Interviewer: The target is a response regulator receiver domain-containing protein from Cupriavidus: MPSTAAQPLTTPTTTPASASSPAAGWPRIVVADDHPFCLMALEQELRAAIDCEIVSCEHGHAAWAALRARPAAMLLTDLDLPGMDGLTLARSIRNLEQRDDTPRLPIVAVTATAAGEKAQACLTAGIDVVLQKPVTAAMLGGVLGELL

The starting binder is a nanobody: QVQLVESGGGLVQAGGSLRLSCAASGLTFDINTMAWFRRAPGKEREFVAAIEWSGGDTYYADSVKGRFTISRDHAKNTVSLQMNSLRPEDTAVYYCAAVRAFLGPLGRVERLYHYWGQGTRVTVSA

Where do they meet?

Designer: Around the target's strand from V129 to Q132 and the helices beside it. The binder's CDR3 loop pairs with that strand through backbone hydrogen bonds and reaches target M139, G142, E146 and L147, while CDR2 rests against target G116. Numbering is sequential along each chain, with no antibody scheme. All structures and binding effects here are predictions, so experiments might show something different.

Interviewer: What does the binder swap L112->W do?

Designer: L112, in CDR3, lies against target M139 and G142. Tryptophan is predicted to destabilize the complex greatly. The mutant has no reliable placement on the target, perhaps because the large ring cannot fit so close to the helix.

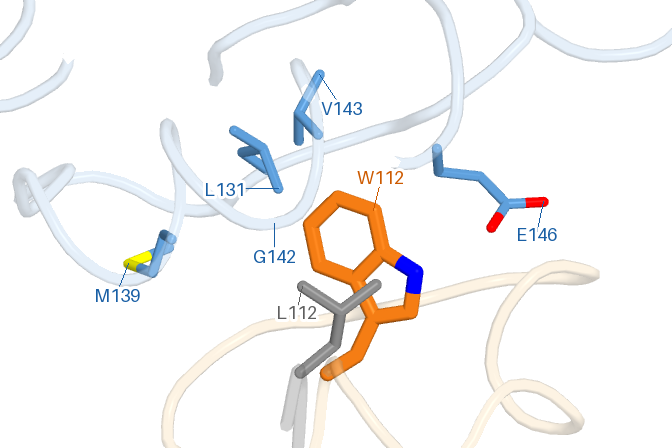
Binder swap L112->W with target M139, G142 and V143, showing the old side chain in gray, the new one in orange and target residues in blue. The close-ups each come from a single predicted structure, whose polar contacts are dashed; only those that persist from model to model count as bonds in the text.

Interviewer: What about R100->S together with A101->E?

Designer: In CDR3, R100 touches target Q132 and pairs with its backbone, while A101 sits on target L131. The modelled interaction gets far weaker, leaving the binding geometry uncertain. Burying a charge beside leucine could be costly, but this mutant cannot separate the two swaps.

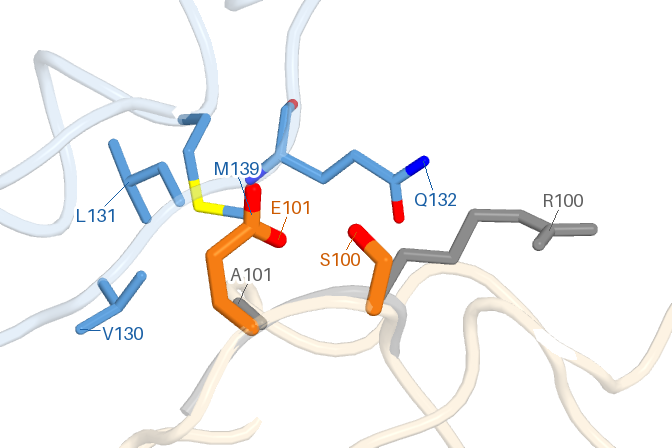
R100->S and A101->E laid onto the earlier design's pose, near target L131, Q132 and M139.

Interviewer: And L103->G with R111->G?

Designer: Both are in CDR3. L103 grazes target D128 and V129, while R111 contacts target G142 and forms a salt bridge with E146. The pair is predicted to destabilize the complex severely, and no dependable arrangement emerges. Losing the charge pair may matter, as may loosening the loop with two glycines.

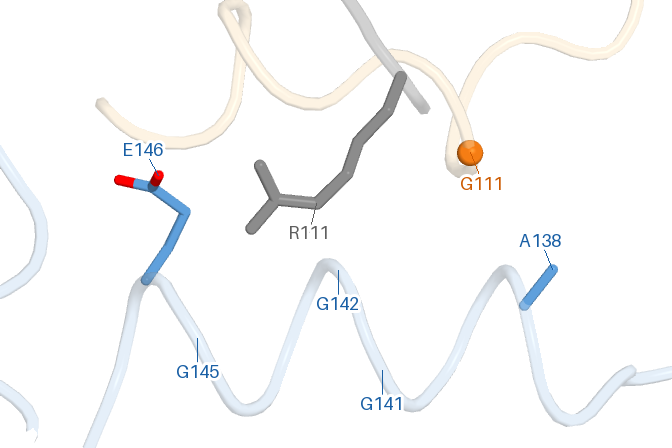
R111->G beside target G142, G145 and E146.

Interviewer: How does L106->A fare?

Designer: This CDR3 leucine leans on target E146 and L147. With alanine the modelled interaction gets weaker, and the contacts cannot be assigned with confidence. A methyl group is probably too short to cover that patch. The starting sequence remains the working design.

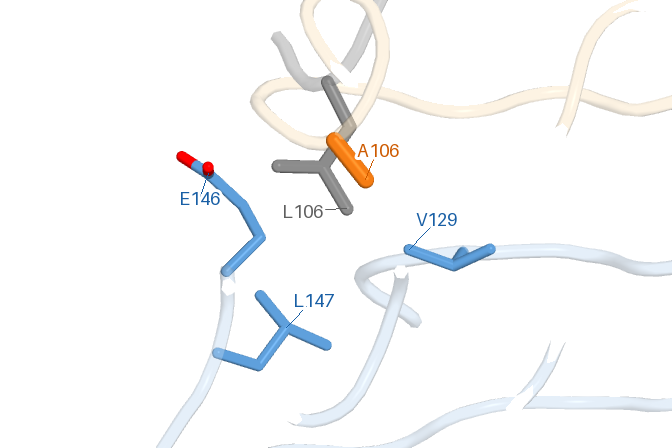
L106->A with target V129, E146 and L147.

Interviewer: What happens with F102->Y?

Designer: F102, in CDR3, rests on target A119 and V130 and makes a backbone hydrogen bond with V130. Tyrosine is predicted to stabilize the complex, so it enters the working design. It keeps the same contacts, which therefore don't explain the gain. Its hydroxyl may simply suit a partly exposed position.

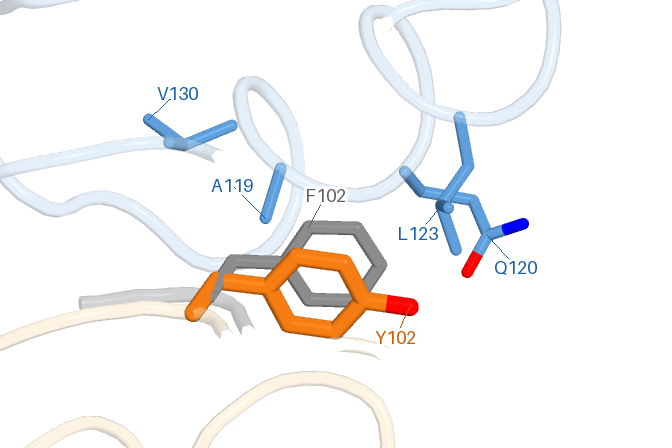
F102->Y among target A119, Q120, L123 and V130.

Interviewer: With that tyrosine in place, what does A101->M do?

Designer: Binder A101 now only brushes target V130, L131 and M139. The modelled interaction gets much weaker, with no trustworthy structure for the pair. As the loop sits in this design, it may be unable to accommodate a long side chain.

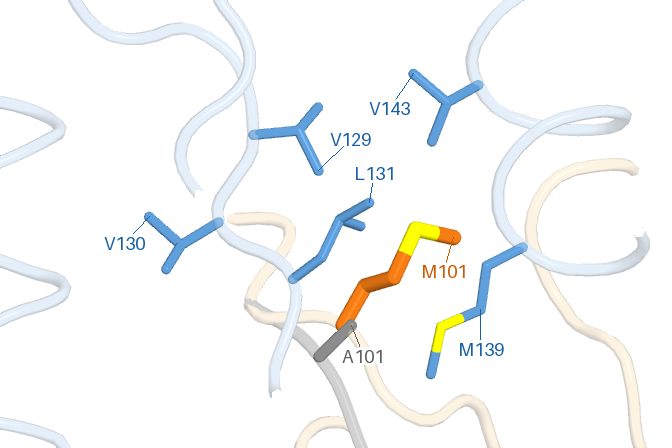
A101->M near target V129, L131 and M139.

Interviewer: And A101->L?

Designer: It replaces the same alanine, lightly touching target V130, L131 and M139. Leucine, too, is predicted to destabilize the complex greatly, and its placement is unresolved. Both replacements are hydrophobic like these neighbours, so fit in this setting seems a likelier problem than polarity.

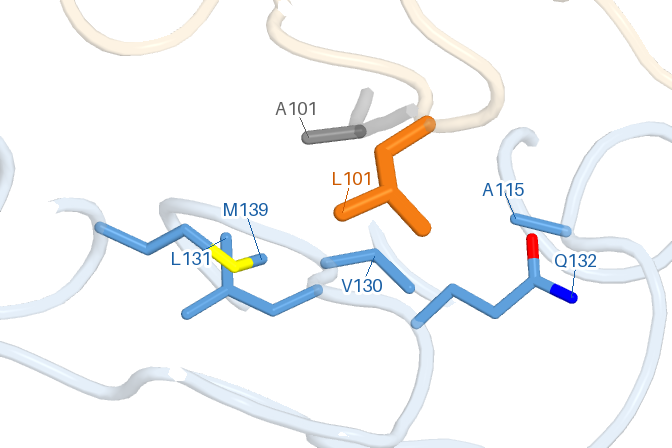
A101->L near target V130, L131, Q132 and M139.

Interviewer: What comes of Y102->H?

Designer: Binder Y102 covers target A119 and V130, bonding to the V130 backbone. The modelled interaction gets weaker. Histidine preserves those contacts, and binder D30 even gains a hydrogen bond to target Q132, so the contacts offer no explanation. Possibly a smaller, more polar ring covers the hydrophobic surface less well.

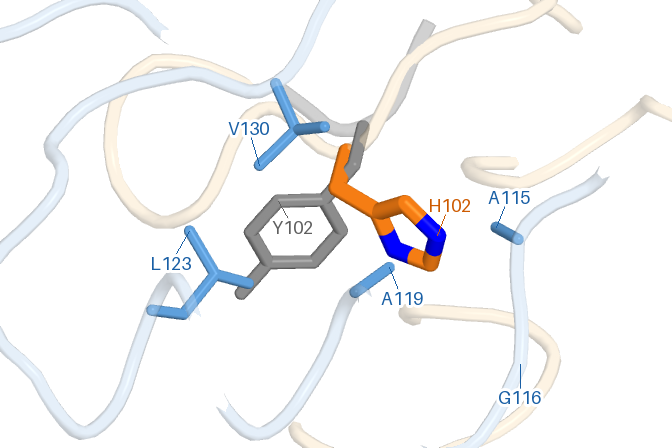
Y102->H with target A119, L123 and V130.

Interviewer: How about L112->V?

Designer: In the working design, L112 meets target G142 and V143. Valine makes the modelled interaction far weaker, and the binder has no clear position. Being shorter and branched near the backbone, valine may fail to reach the helix surface that glycine leaves open.

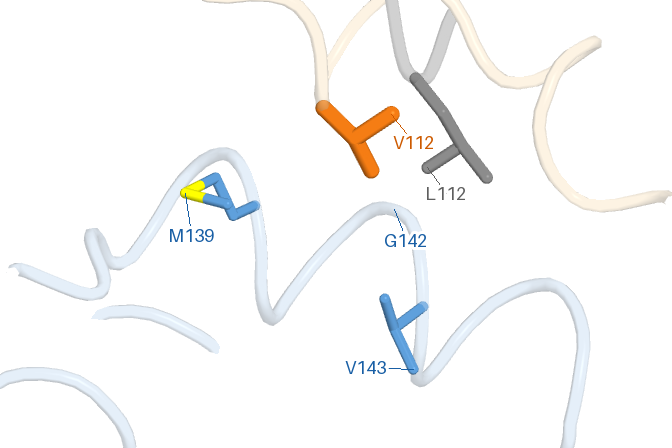
L112->V beside target M139, G142 and V143.

Interviewer: What does R100->S do alone?

Designer: By now binder R100 makes only glancing contact with target Q132. Serine is predicted to stabilize the complex and joins Y102 in the working design. It touches Q132 just as lightly, but binder F29 now meets that glutamine and binder D30 meets target A115. Removing the long arginine may let CDR1 approach. This also points to A101->E as the trouble in the earlier pair, although that mutant still had F102.

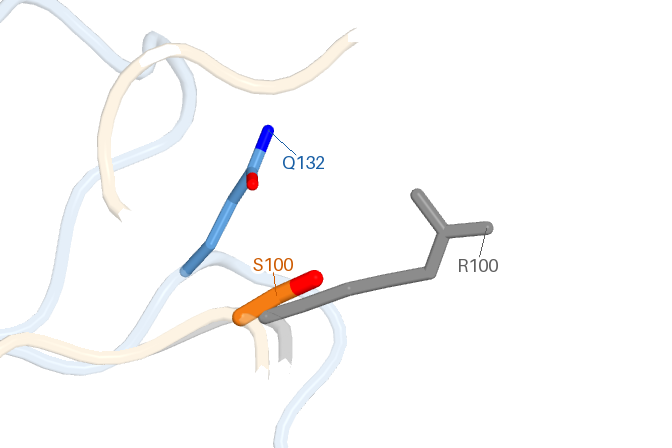
R100->S next to target Q132.

Interviewer: And L112->D?

Designer: The binder's leucine still sits against target G142 and V143. Aspartate is predicted to destabilize the complex sharply, with no credible bound arrangement. A short, charged group probably suits this nonpolar spot poorly. Together with tryptophan and valine, it suggests that both shape and hydrophobicity matter here.

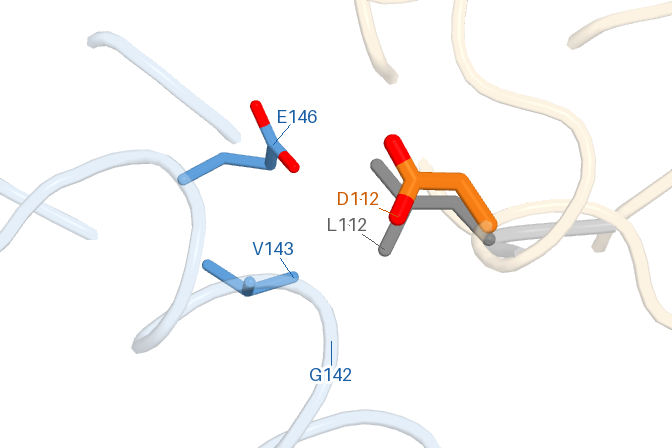
L112->D laid onto the earlier design's pose, with target G142, V143 and E146.

Interviewer: What about G55->V, in CDR2?

Designer: G55 has no consistent contact with the target. The modelled interaction gets weaker with valine. It reaches target Q120 and the binder shifts, with Y102, L106 and L112 gaining contact with target A119, V129 and M139, respectively. However, binder F29 and D30 lose their new contacts, so the rearrangement may cost more than it adds.

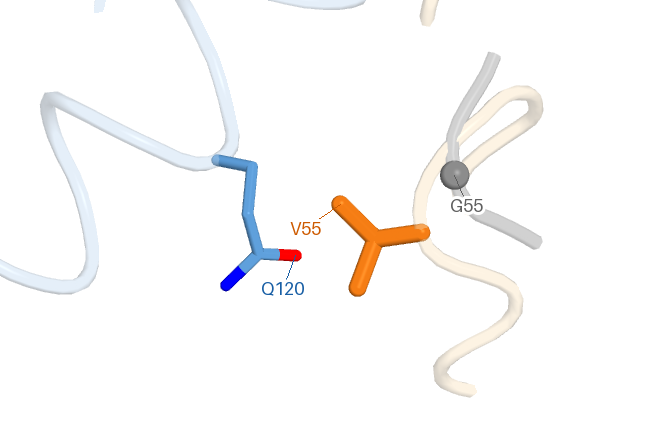
G55->V next to target Q120.

Interviewer: How do E52->L and D57->S fare together?

Designer: Both lie in CDR2, where E52 has no lasting target contact and D57 skims target L123. The modelled interaction gets stronger, and the working design takes both. L52 lightly touches target L123, while S57 rests against target Q120 and hydrogen-bonds to it.

The binder also moves. Its N32 bonds to target Q132, its A101 settles on target M139, and its Y102 bonds to the backbone of target A115 while leaving L123. The binder's F29 and D30 contacts are lost. Shedding two negative charges near a leucine may help, but neither swap can be credited alone.

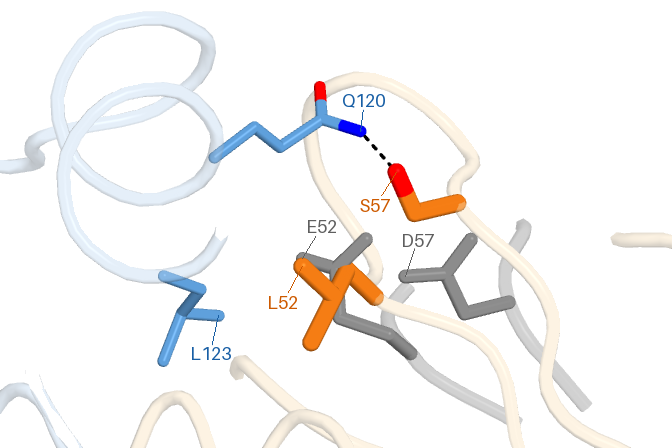
E52->L and D57->S with target Q120 and L123.

Interviewer: What happens with Y102->F plus G104->E?

Designer: Binder Y102 contacts target A115, A119 and V130, with hydrogen bonds to the backbones of A115 and V130. Nearby in CDR3, G104 just reaches target L123. This mutant is predicted to destabilize the complex greatly, and its geometry is uncertain. Phenylalanine removes a hydroxyl, while glutamate adds charge and restricts the backbone. Either could contribute.

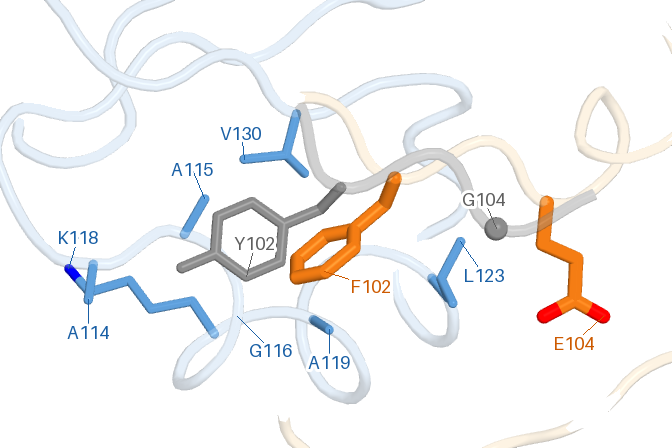
Y102->F and G104->E among target A115, A119, L123 and V130.

Interviewer: What does L106->A do in this working design?

Designer: Here binder L106 lies against target L147. The modelled interaction gets far weaker, a larger loss than this swap causes in the starting design. Again there is no reliable structure, but both results suggest that leucine's hydrophobic reach matters.

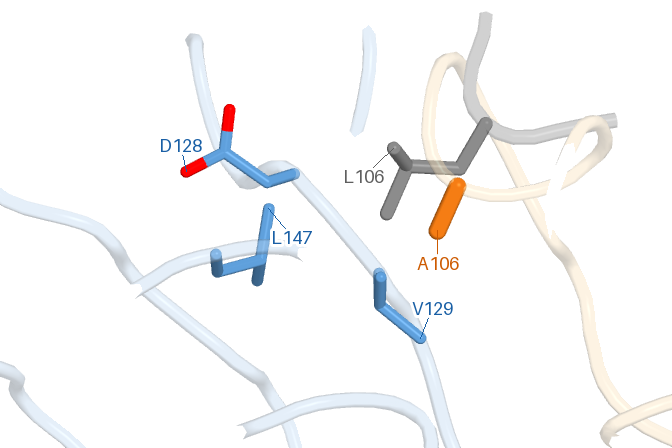
L106->A with target D128, V129 and L147.

Interviewer: And A101->M in this working design?

Designer: Binder A101 now rests on target M139. This time methionine is predicted to stabilize the complex, and it is kept. It spans target V129, L131 and M139, while binder L106 gains contact with target D128. The two methionine mutants differ only by R100->S, E52->L and D57->S. Those swaps may reposition the loop so that a flexible side chain can enter this hydrophobic patch.

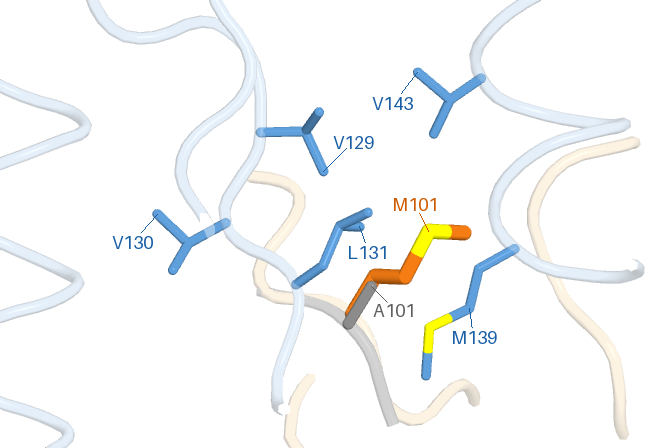
A101->M near target V129, L131 and M139.

Interviewer: What about M101->V?

Designer: Binder M101 stretches across target V129, L131 and M139. With valine the modelled interaction gets much weaker, and no convincing placement appears. A short, branched side chain probably cannot cover the same surface, so methionine stays.

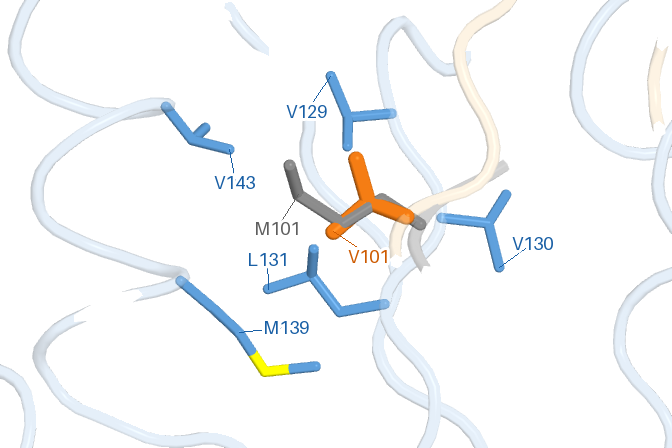
M101->V near target V129, L131 and M139.

Interviewer: Which design comes out best overall?

Designer: The one carrying E52->L, D57->S, R100->S, A101->M and F102->Y: QVQLVESGGGLVQAGGSLRLSCAASGLTFDINTMAWFRRAPGKEREFVAAILWSGGSTYYADSVKGRFTISRDHAKNTVSLQMNSLRPEDTAVYYCAAVSMYLGPLGRVERLYHYWGQGTRVTVSA

Its modelled interaction is far stronger than the starting design's, and its interface is predicted with confidence.

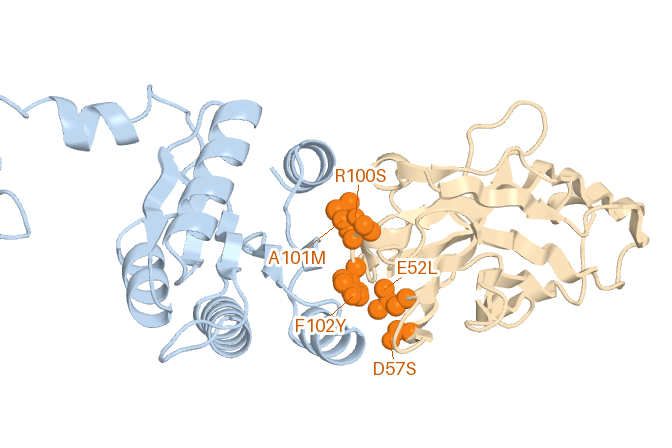
The whole final complex, with the target pale blue, the binder pale orange and side chains that differ from the start as orange spheres.

Interviewer: What does this target want from a binder?

Designer: The predictions favor a CDR3 that pairs with the target's strand and covers the nonpolar surface around it. Tyrosine is preferred at binder position 102, lying on target A119 and V130 with a backbone bond to V130. Leucines suit binder positions 106 and 112, against target L147 and G142. Methionine suits binder position 101, though only with the swaps at 52, 57 and 100 present in the cases seen. Binder R111 keeps its salt bridge to target E146, but its separate contribution is unknown.

Around that core, they favor serine at binder position 100, the uncharged pair L52 and S57, and glycine at 55, whose backbone bonds to target Q120 in the final design. They argue against shortening the binder's L106, putting tryptophan, valine or aspartate at 112, histidine at 102, or valine at 55 or 101, and probably against a negative charge at 101.